The target was a putative Fis-like DNA-binding protein from Chromatiaceae.

Target sequence: MNDGQSSGVPDFQEHEHEHESDQQSSQHPPLRECVRIALRSYLCSMGDHDIQGLYRLVMDEVEQPMLEAVLEHTKGNQCAAAEVLGISRGTLRKKLKKSAGQP

Starting minibinder sequence: SLESLKRRAGKLLAKFIGALIRVYLLRQLAEELGIMSEEIKEKIKKWEEIAEKADKEQDEVIKEIRKQ

This is the structural model for those sequences.
């Protein structure tokens, strides 16, 4: 039963990826799977309980890191950030006001 | 109260997803640049810990909801 546990091979598998750059796929499932699993678990756990506003609640949290990352990439250039995001500058400004530490 | 627990469970779900997205964005950045700086590593670990904590807290809150 020792060889069936795969722990006898973990050093081999991690040896391919000693650094954390690209080796995380088996330890870290795809983002969409993590989100799906979390939402499925939440919805199943809530059962018959009334759930309201879930879309907006989740999307507000998703927008924050997306806006942060793109603005860091463009060094605060909102025009460039809007292009990367594929939205208008006006839309970006509205979202930034909404996210400016106010939920 | 049950409403308070339900609200907290939803906020923890959203917090988990937000933290997870930050981890993925940082990993993608490191991958595209071929650089895993100490700053990026520390940010990834920070958000991984936030995600893990939110997940664990959500499990606790849901257990309390099920007791209701």
């Amino acid at each position: 039963m020792n060889d069936g546990q795969s722990s006898g091979v973990p050093d081999f598998q991690e040896h391919e990826h000693e650094h954390e750059s690209d080796q995380q796929s088996s330890q870290h499932p795809p983002l969409r799977e993590c989100v799906r699993i979390a939402l499925r678990s939440y919805l199943c756990s809530m059962g018959d309980h009334d759930i309201q506003g879930l879309y907006r609640l989740v999307m507000d949290e998703v927008e924050q890191p997306m806006l942060e990352a793109v603005l860091e990439h463009t060094k605060g250039n909102q025009c460039a950030a809007a292009e990367v995001l594929g939205i208008s500058r006006g839309t970006l400004r509205k979202k930034l006001k909404k996210s400016a530490g106010q939920p | 109260s049950l409403e308070s627990l339900k609200r907290r469970a939803g906020k923890l779900l959203a917090k988990f997803i937000g933290a997870l997205i930050r981890v993925y964005l940082l990993r993608q950045l490191a991958e595209e640049l071929g650089i895993m700086s100490e700053e990026i590593k520390e940010k990834i670990k920070k958000w991984e810990e936030i995600a893990e904590k939110a997940d664990k807290e959500q499990d606790e809150v849901i257990k309390e909801i099920r007791k209701q």

All structures were modelled, and every gain, loss or retention of binding was predicted rather than measured.

The first variant combined L to I at position 2 and Y to M at position 24, in the binder's first helix, with E to D at position 48 in its second. L2 had rested on target H49, Y24 had packed on target P30 and L31 and hydrogen-bonded to the backbone of P29 and L31, and E48 had no stable contact. It scored far below the starting design, which remained the template. No reliable complex was predicted. Losing the tyrosine's hydrogen bonds may have contributed, but the mutations were not separated.

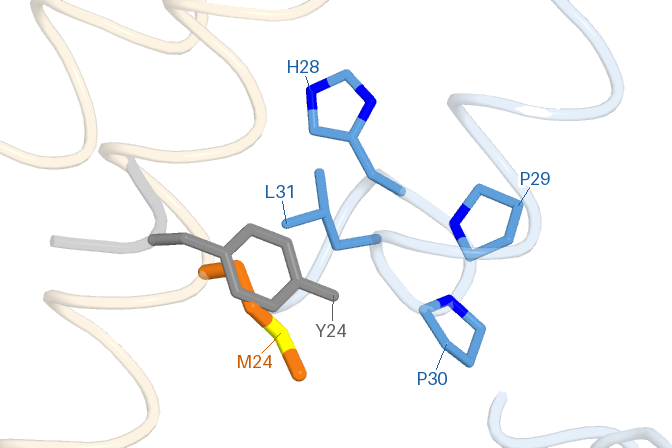
Y to M at position 24 near target P29, P30 and L31, with the old side chain gray, the new one orange and target residues blue. These views use one predicted model apiece and draw its polar contacts as dashes; the text goes by what most predictions agree on, which may be fewer bonds.

I to V at position 21 shortened a first-helix side chain that lay against target L31, V62 and P65. The variant scored above the template and replaced it. Valine kept the same partners, suggesting that this hydrophobic site accommodated the smaller branched residue more comfortably.

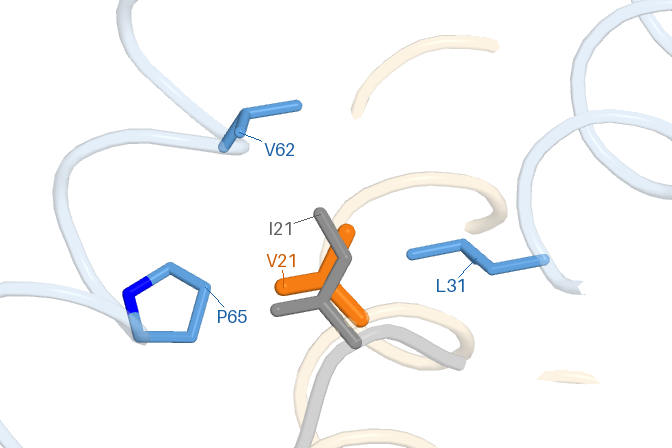
I to V at position 21, with target L31, V62 and P65.

Three first-helix mutations followed: A to Y at position 14, R to Y at position 22 and E to H at position 31. A14 had sat against target L57, V58 and E61, R22 had packed on P65 and formed a salt bridge with E68, and binder E31 had no regular partner. The combination scored far below the template and gave no dependable pose. Crowding at position 14 and loss of the salt bridge were both plausible causes.

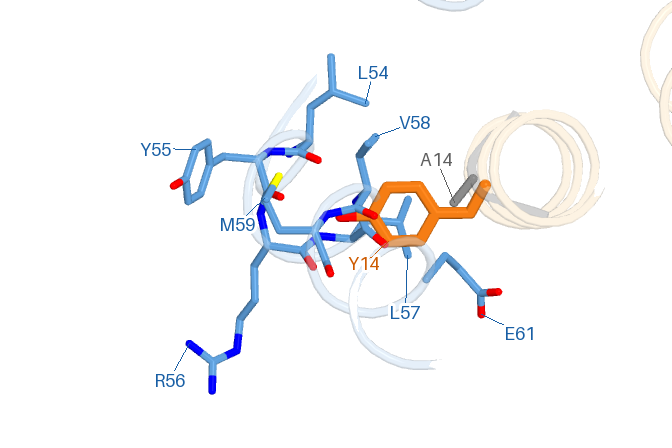
A to Y at position 14, overlaid on the earlier design's pose, with target L57, V58 and E61.

R to Y at position 22 was next paired with L to I at position 25 and K to S at position 41. Like R22, the first-helix L25 had touched target P65, whereas K41 in the second helix had no lasting contact. This variant scored far below the template. Y22 lay on target P65 and A69 without the salt bridge, I25 met M66 instead of P65, and binder V21 also lost P65. The disruption around this proline probably mattered, though no single mutation could be blamed.

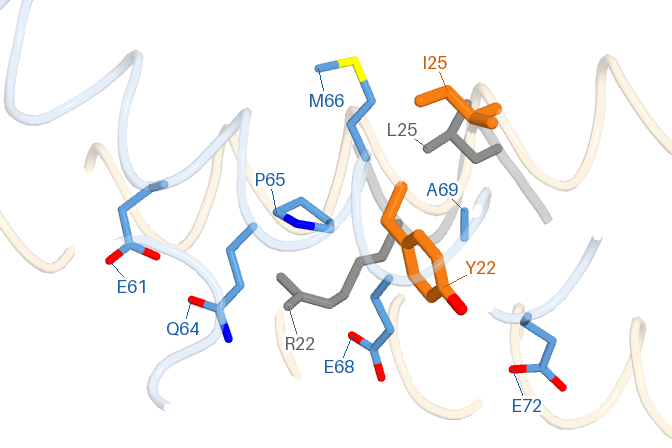
R to Y at position 22 and L to I at position 25, with target P65, M66, E68 and A69.

Another variant carried K to F at position 11 in the first helix, G to L at position 34 in the loop, and K to F at position 43 in the second helix. Only K11 had reached the target, grazing L57. The result scored below the template. F11 still only grazed L57 and the other two gained no partner, so the contacts did not explain the decline.

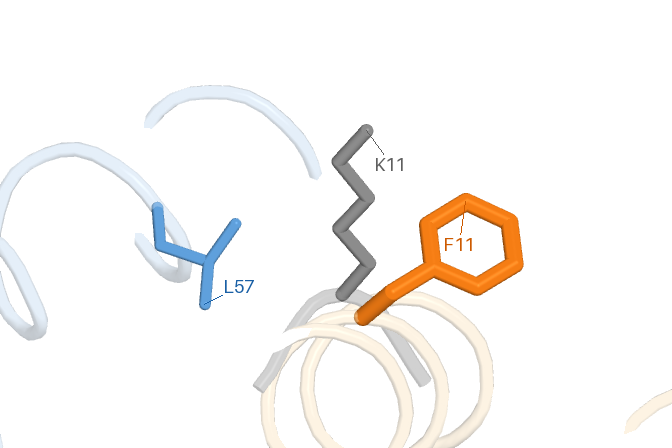
K to F at position 11, with target L57.

L to K at position 29 changed a residue late in the first helix that had no consistent target contact. Scoring above the template, this variant took its place. K29 formed a salt bridge with target E72, probably turning an unused position into a second electrostatic anchor on the acidic stretch already engaged by R22.

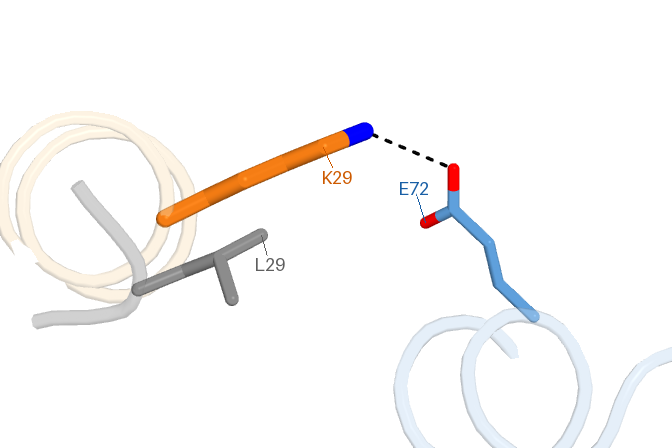
L to K at position 29, with target E72.

R to V at position 22 was tested alone, replacing the arginine that contacted target P65 and E68. It scored far below the template. No trustworthy pose emerged, consistent with a short, uncharged side chain being unable to replace the salt bridge.

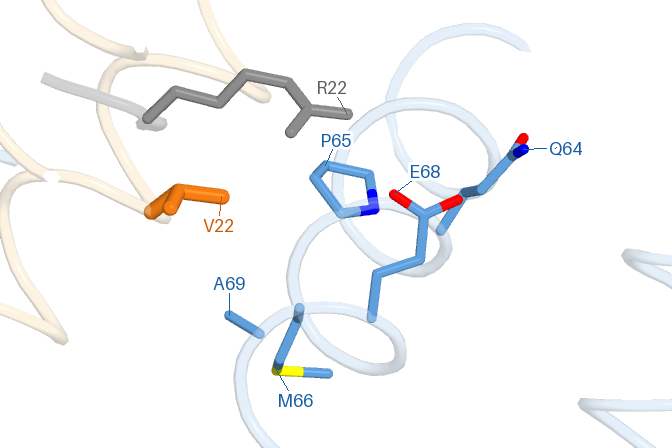
R to V at position 22, with target P65 and E68.

G to A at position 10 added a methyl group where the first helix lightly touched target Y42 and L57. The variant scored about level with the template and was not kept. Alanine also brushed target L54 and the pose shifted, but these light contacts apparently offered no net benefit.

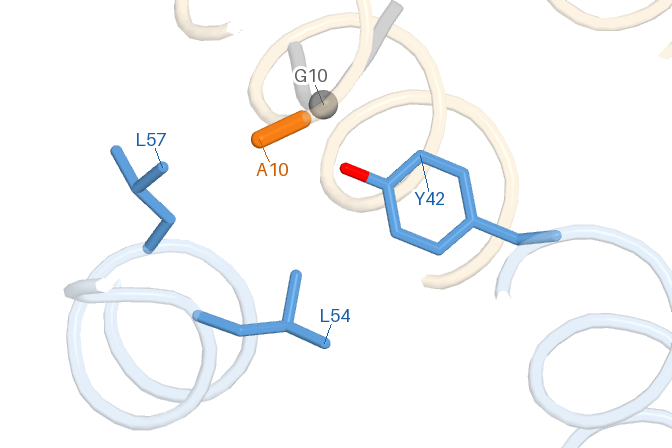
G to A at position 10, with target Y42, L54 and L57.

The next variant combined L to R at position 2, A to N at position 9 and R to E at position 22, all in the first helix. L2 had lain on target H49, A9 had skimmed Y42 and M46, and R22 had engaged P65 and E68. It scored far below the template, and its binding mode was uncertain. A glutamate facing target E68 would be expected to repel it, although the other mutations may have contributed.

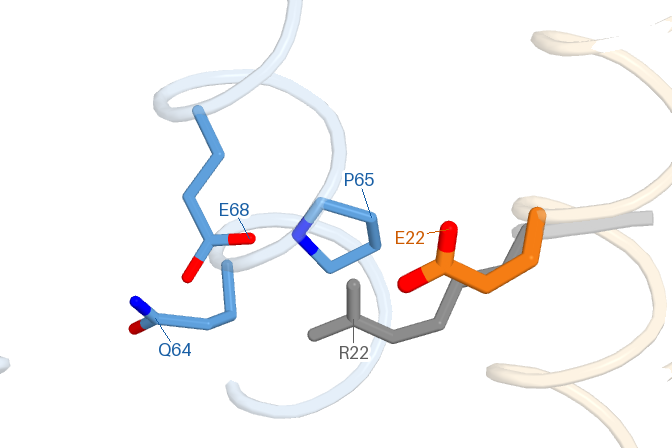
R to E at position 22, with target Q64, P65 and E68.

E to P at position 38 altered a residue near the start of the second helix with no stable target contact. The variant scored on a par with the template, which was retained. Proline likewise stayed off the target, and was probably tolerated because the first turn of a helix can accept its constrained backbone.

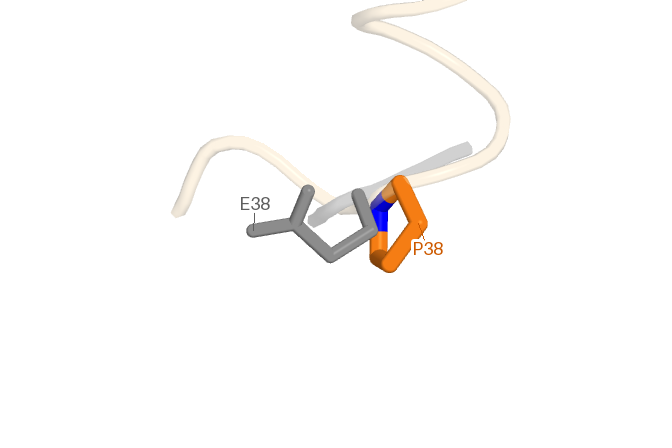
E to P at position 38, with no target residue close enough to be drawn.

R to L at position 66, near the end of the second helix, replaced a residue hydrogen-bonded to the backbone of target S45. This scored much the same as the template and was set aside. Leucine only brushed target S45 and H49, while binder I62 gained contact with M46 and binder K6 lost it. The hydrogen bond therefore seemed dispensable.

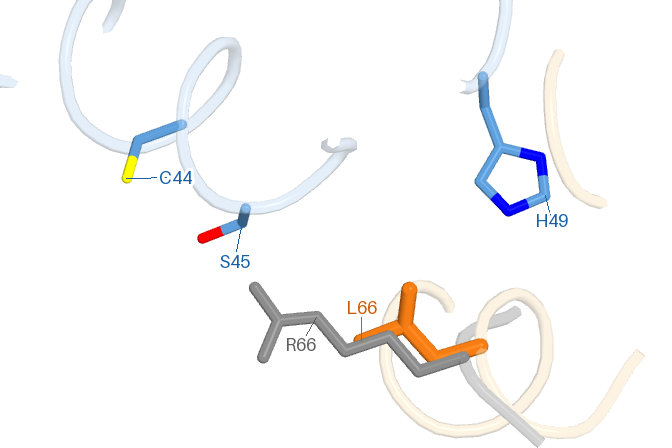
R to L at position 66, with target S45 and H49.

F to Q at position 16 and L to F at position 20, in the first helix, were combined with R to K at position 66. F16 had packed on target A38, L20 had lightly touched L31 and C34, and R66 had bonded to the S45 backbone. The variant scored above the template, and all three mutations were carried forward. F20 settled on target C34 and A38, Q16 and K66 only grazed A38 and S45 respectively, and binder I62 gained M46. Moving the aromatic ring one helical turn may have covered this patch better, but the gain belonged to the set as a whole.

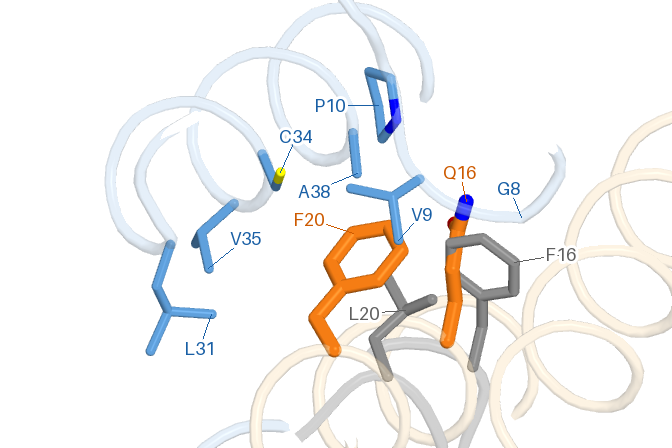
L to F at position 20 and F to Q at position 16, with target L31, C34, V35 and A38.

K to E at position 11 reversed the charge of a residue that now packed on target L57. The variant scored roughly equal to the template and was not adopted. Glutamate kept the contact, suggesting that it depended on the side chain's aliphatic portion rather than its charge.

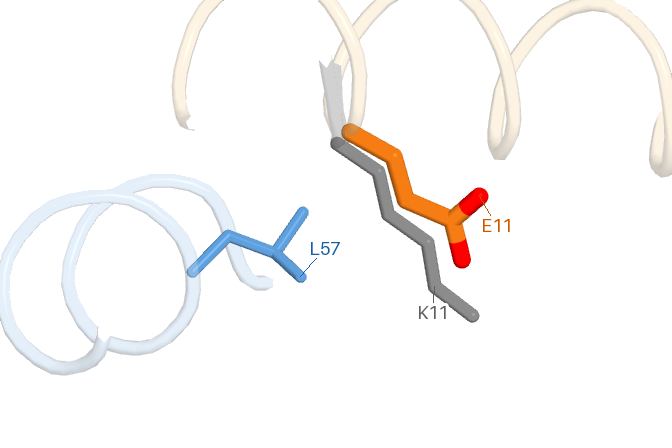
K to E at position 11, with target L57.

A to L at position 14 enlarged the residue facing target L57, V58 and E61. It scored below the template. Leucine kept those partners and binder F20 gained V35, but binder K11 lost L57, and I62 and I65 both lost M46. The added bulk probably pushed the surfaces apart elsewhere, as tyrosine might also have done.

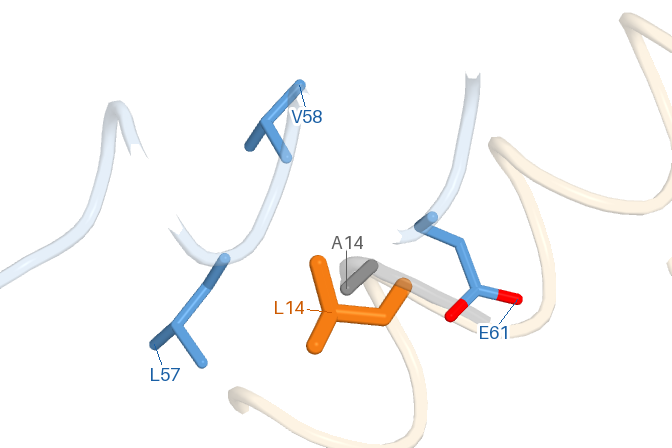
A to L at position 14, with target L57, V58 and E61.

I to A at position 17 trimmed a mid-helix residue packed against target V35 and V58. The variant scored far below the template. Alanine made only glancing contact with V58 and V62, and the pose moved. New contacts from binder L13 to L54 and from K66 to the S45 backbone apparently could not offset the loss of central hydrophobic packing.

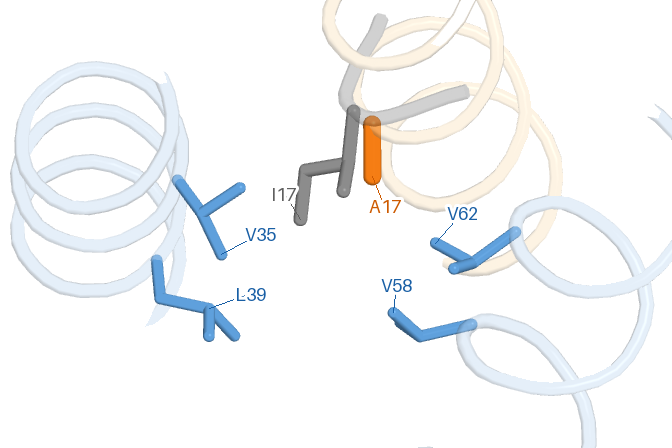
I to A at position 17, with target V35, V58 and V62.

R to L at position 22 placed a leucine where arginine had contacted target P65 and E68. This scored far below the template. Leucine preserved the packing on P65 but not the salt bridge, pointing to the charge pair as the feature missing from every replacement tried there.

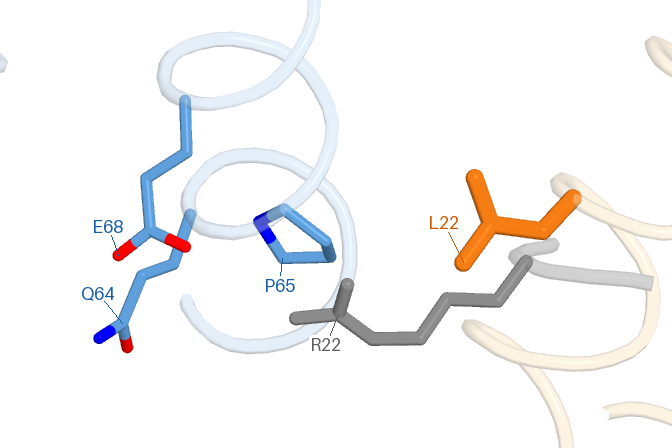
R to L at position 22, with target P65 and E68.

K to Y at position 66 replaced a lysine that only skimmed target S45. The variant scored comparably to the template, which stayed unchanged. Tyrosine hydrogen-bonded to the backbone of target S45 and M46 and lay against H49, so even added contacts seemed to count for little at this edge.

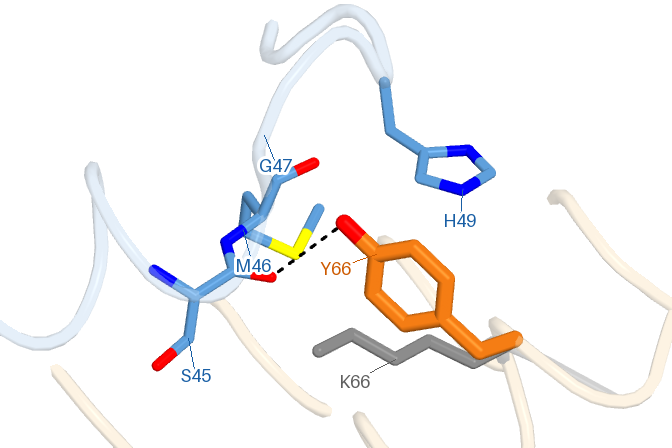
K to Y at position 66, with target S45, M46 and H49.

F to E at position 20 and R to H at position 27, in the first helix, came with E to N at position 48. F20 had covered target C34 and A38, R27 had packed on and hydrogen-bonded to H28, and E48 had no regular partner. Together they scored far below the template. E20 merely brushed target L31, C34 and V35, and neither H27 nor N48 held a contact. A charge on this nonpolar patch and the loss of H28 could each have been costly.

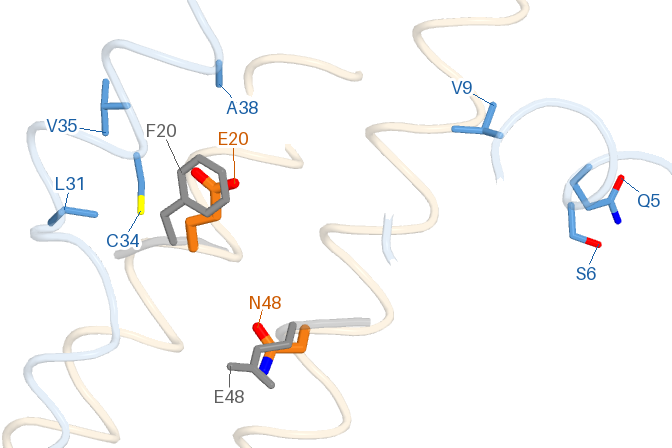
F to E at position 20 and E to N at position 48, with target L31, C34, V35 and A38.

L to Q at position 13 introduced a polar residue where the first helix packed on target A38, L39 and Y42. The variant scored about even with the template and was not retained. Glutamine kept L39 and Y42 but not A38, and binder K11 lost L57. Possible compensation came from new hydrogen bonds, between the binder G10 backbone and Y42 and between K66 and the S45 backbone, and from binder I62 packing on Y42.

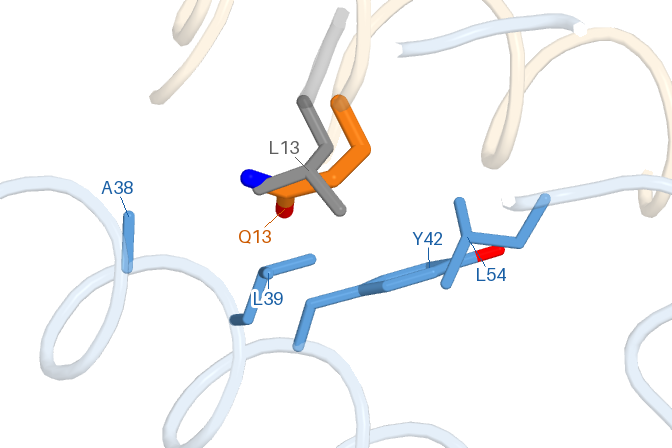
L to Q at position 13, with target A38, L39 and Y42.

The best design carried I to V at position 21, L to K at position 29, F to Q at position 16, L to F at position 20 and R to K at position 66. It scored far above the starting design, with a confidently predicted interface.

Final sequence: SLESLKRRAGKLLAKQIGAFVRVYLLRQKAEELGIMSEEIKEKIKKWEEIAEKADKEQDEVIKEIKKQ

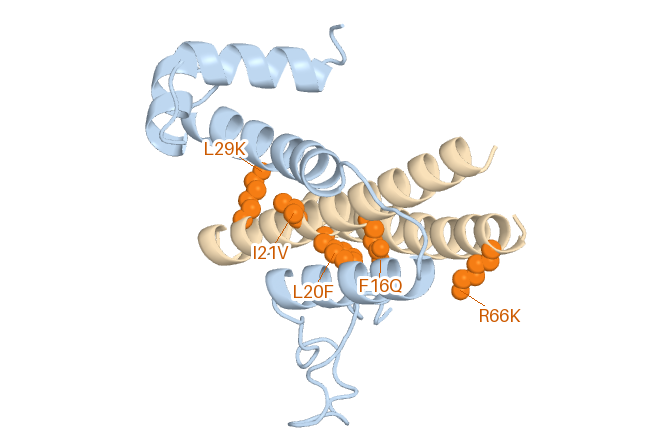
The final complex, with the target pale blue, the binder pale orange and side chains that differ from the start as orange spheres.

The predictions favored a first helix laid along the target's hydrophobic surface, with a small A14 against L57 and V58, a larger I17 against V35 and V58, and a compact V21 against L31, V62 and P65. They also favored positive residues at binder positions 22 and 29, facing target E68 and E72. F20 on C34 and A38, Y24 on L31, L25 on P65 and R27 on H28 supported this interface, but were changed only in combinations. In the second helix, I62 and I65 covered target M46. Binder positions 10, 11, 13, 38 and 66 each tolerated a substitution without benefit. The clearest changes to avoid were replacing R22, shrinking I17 and enlarging A14, with a negative charge at position 20 a less certain liability.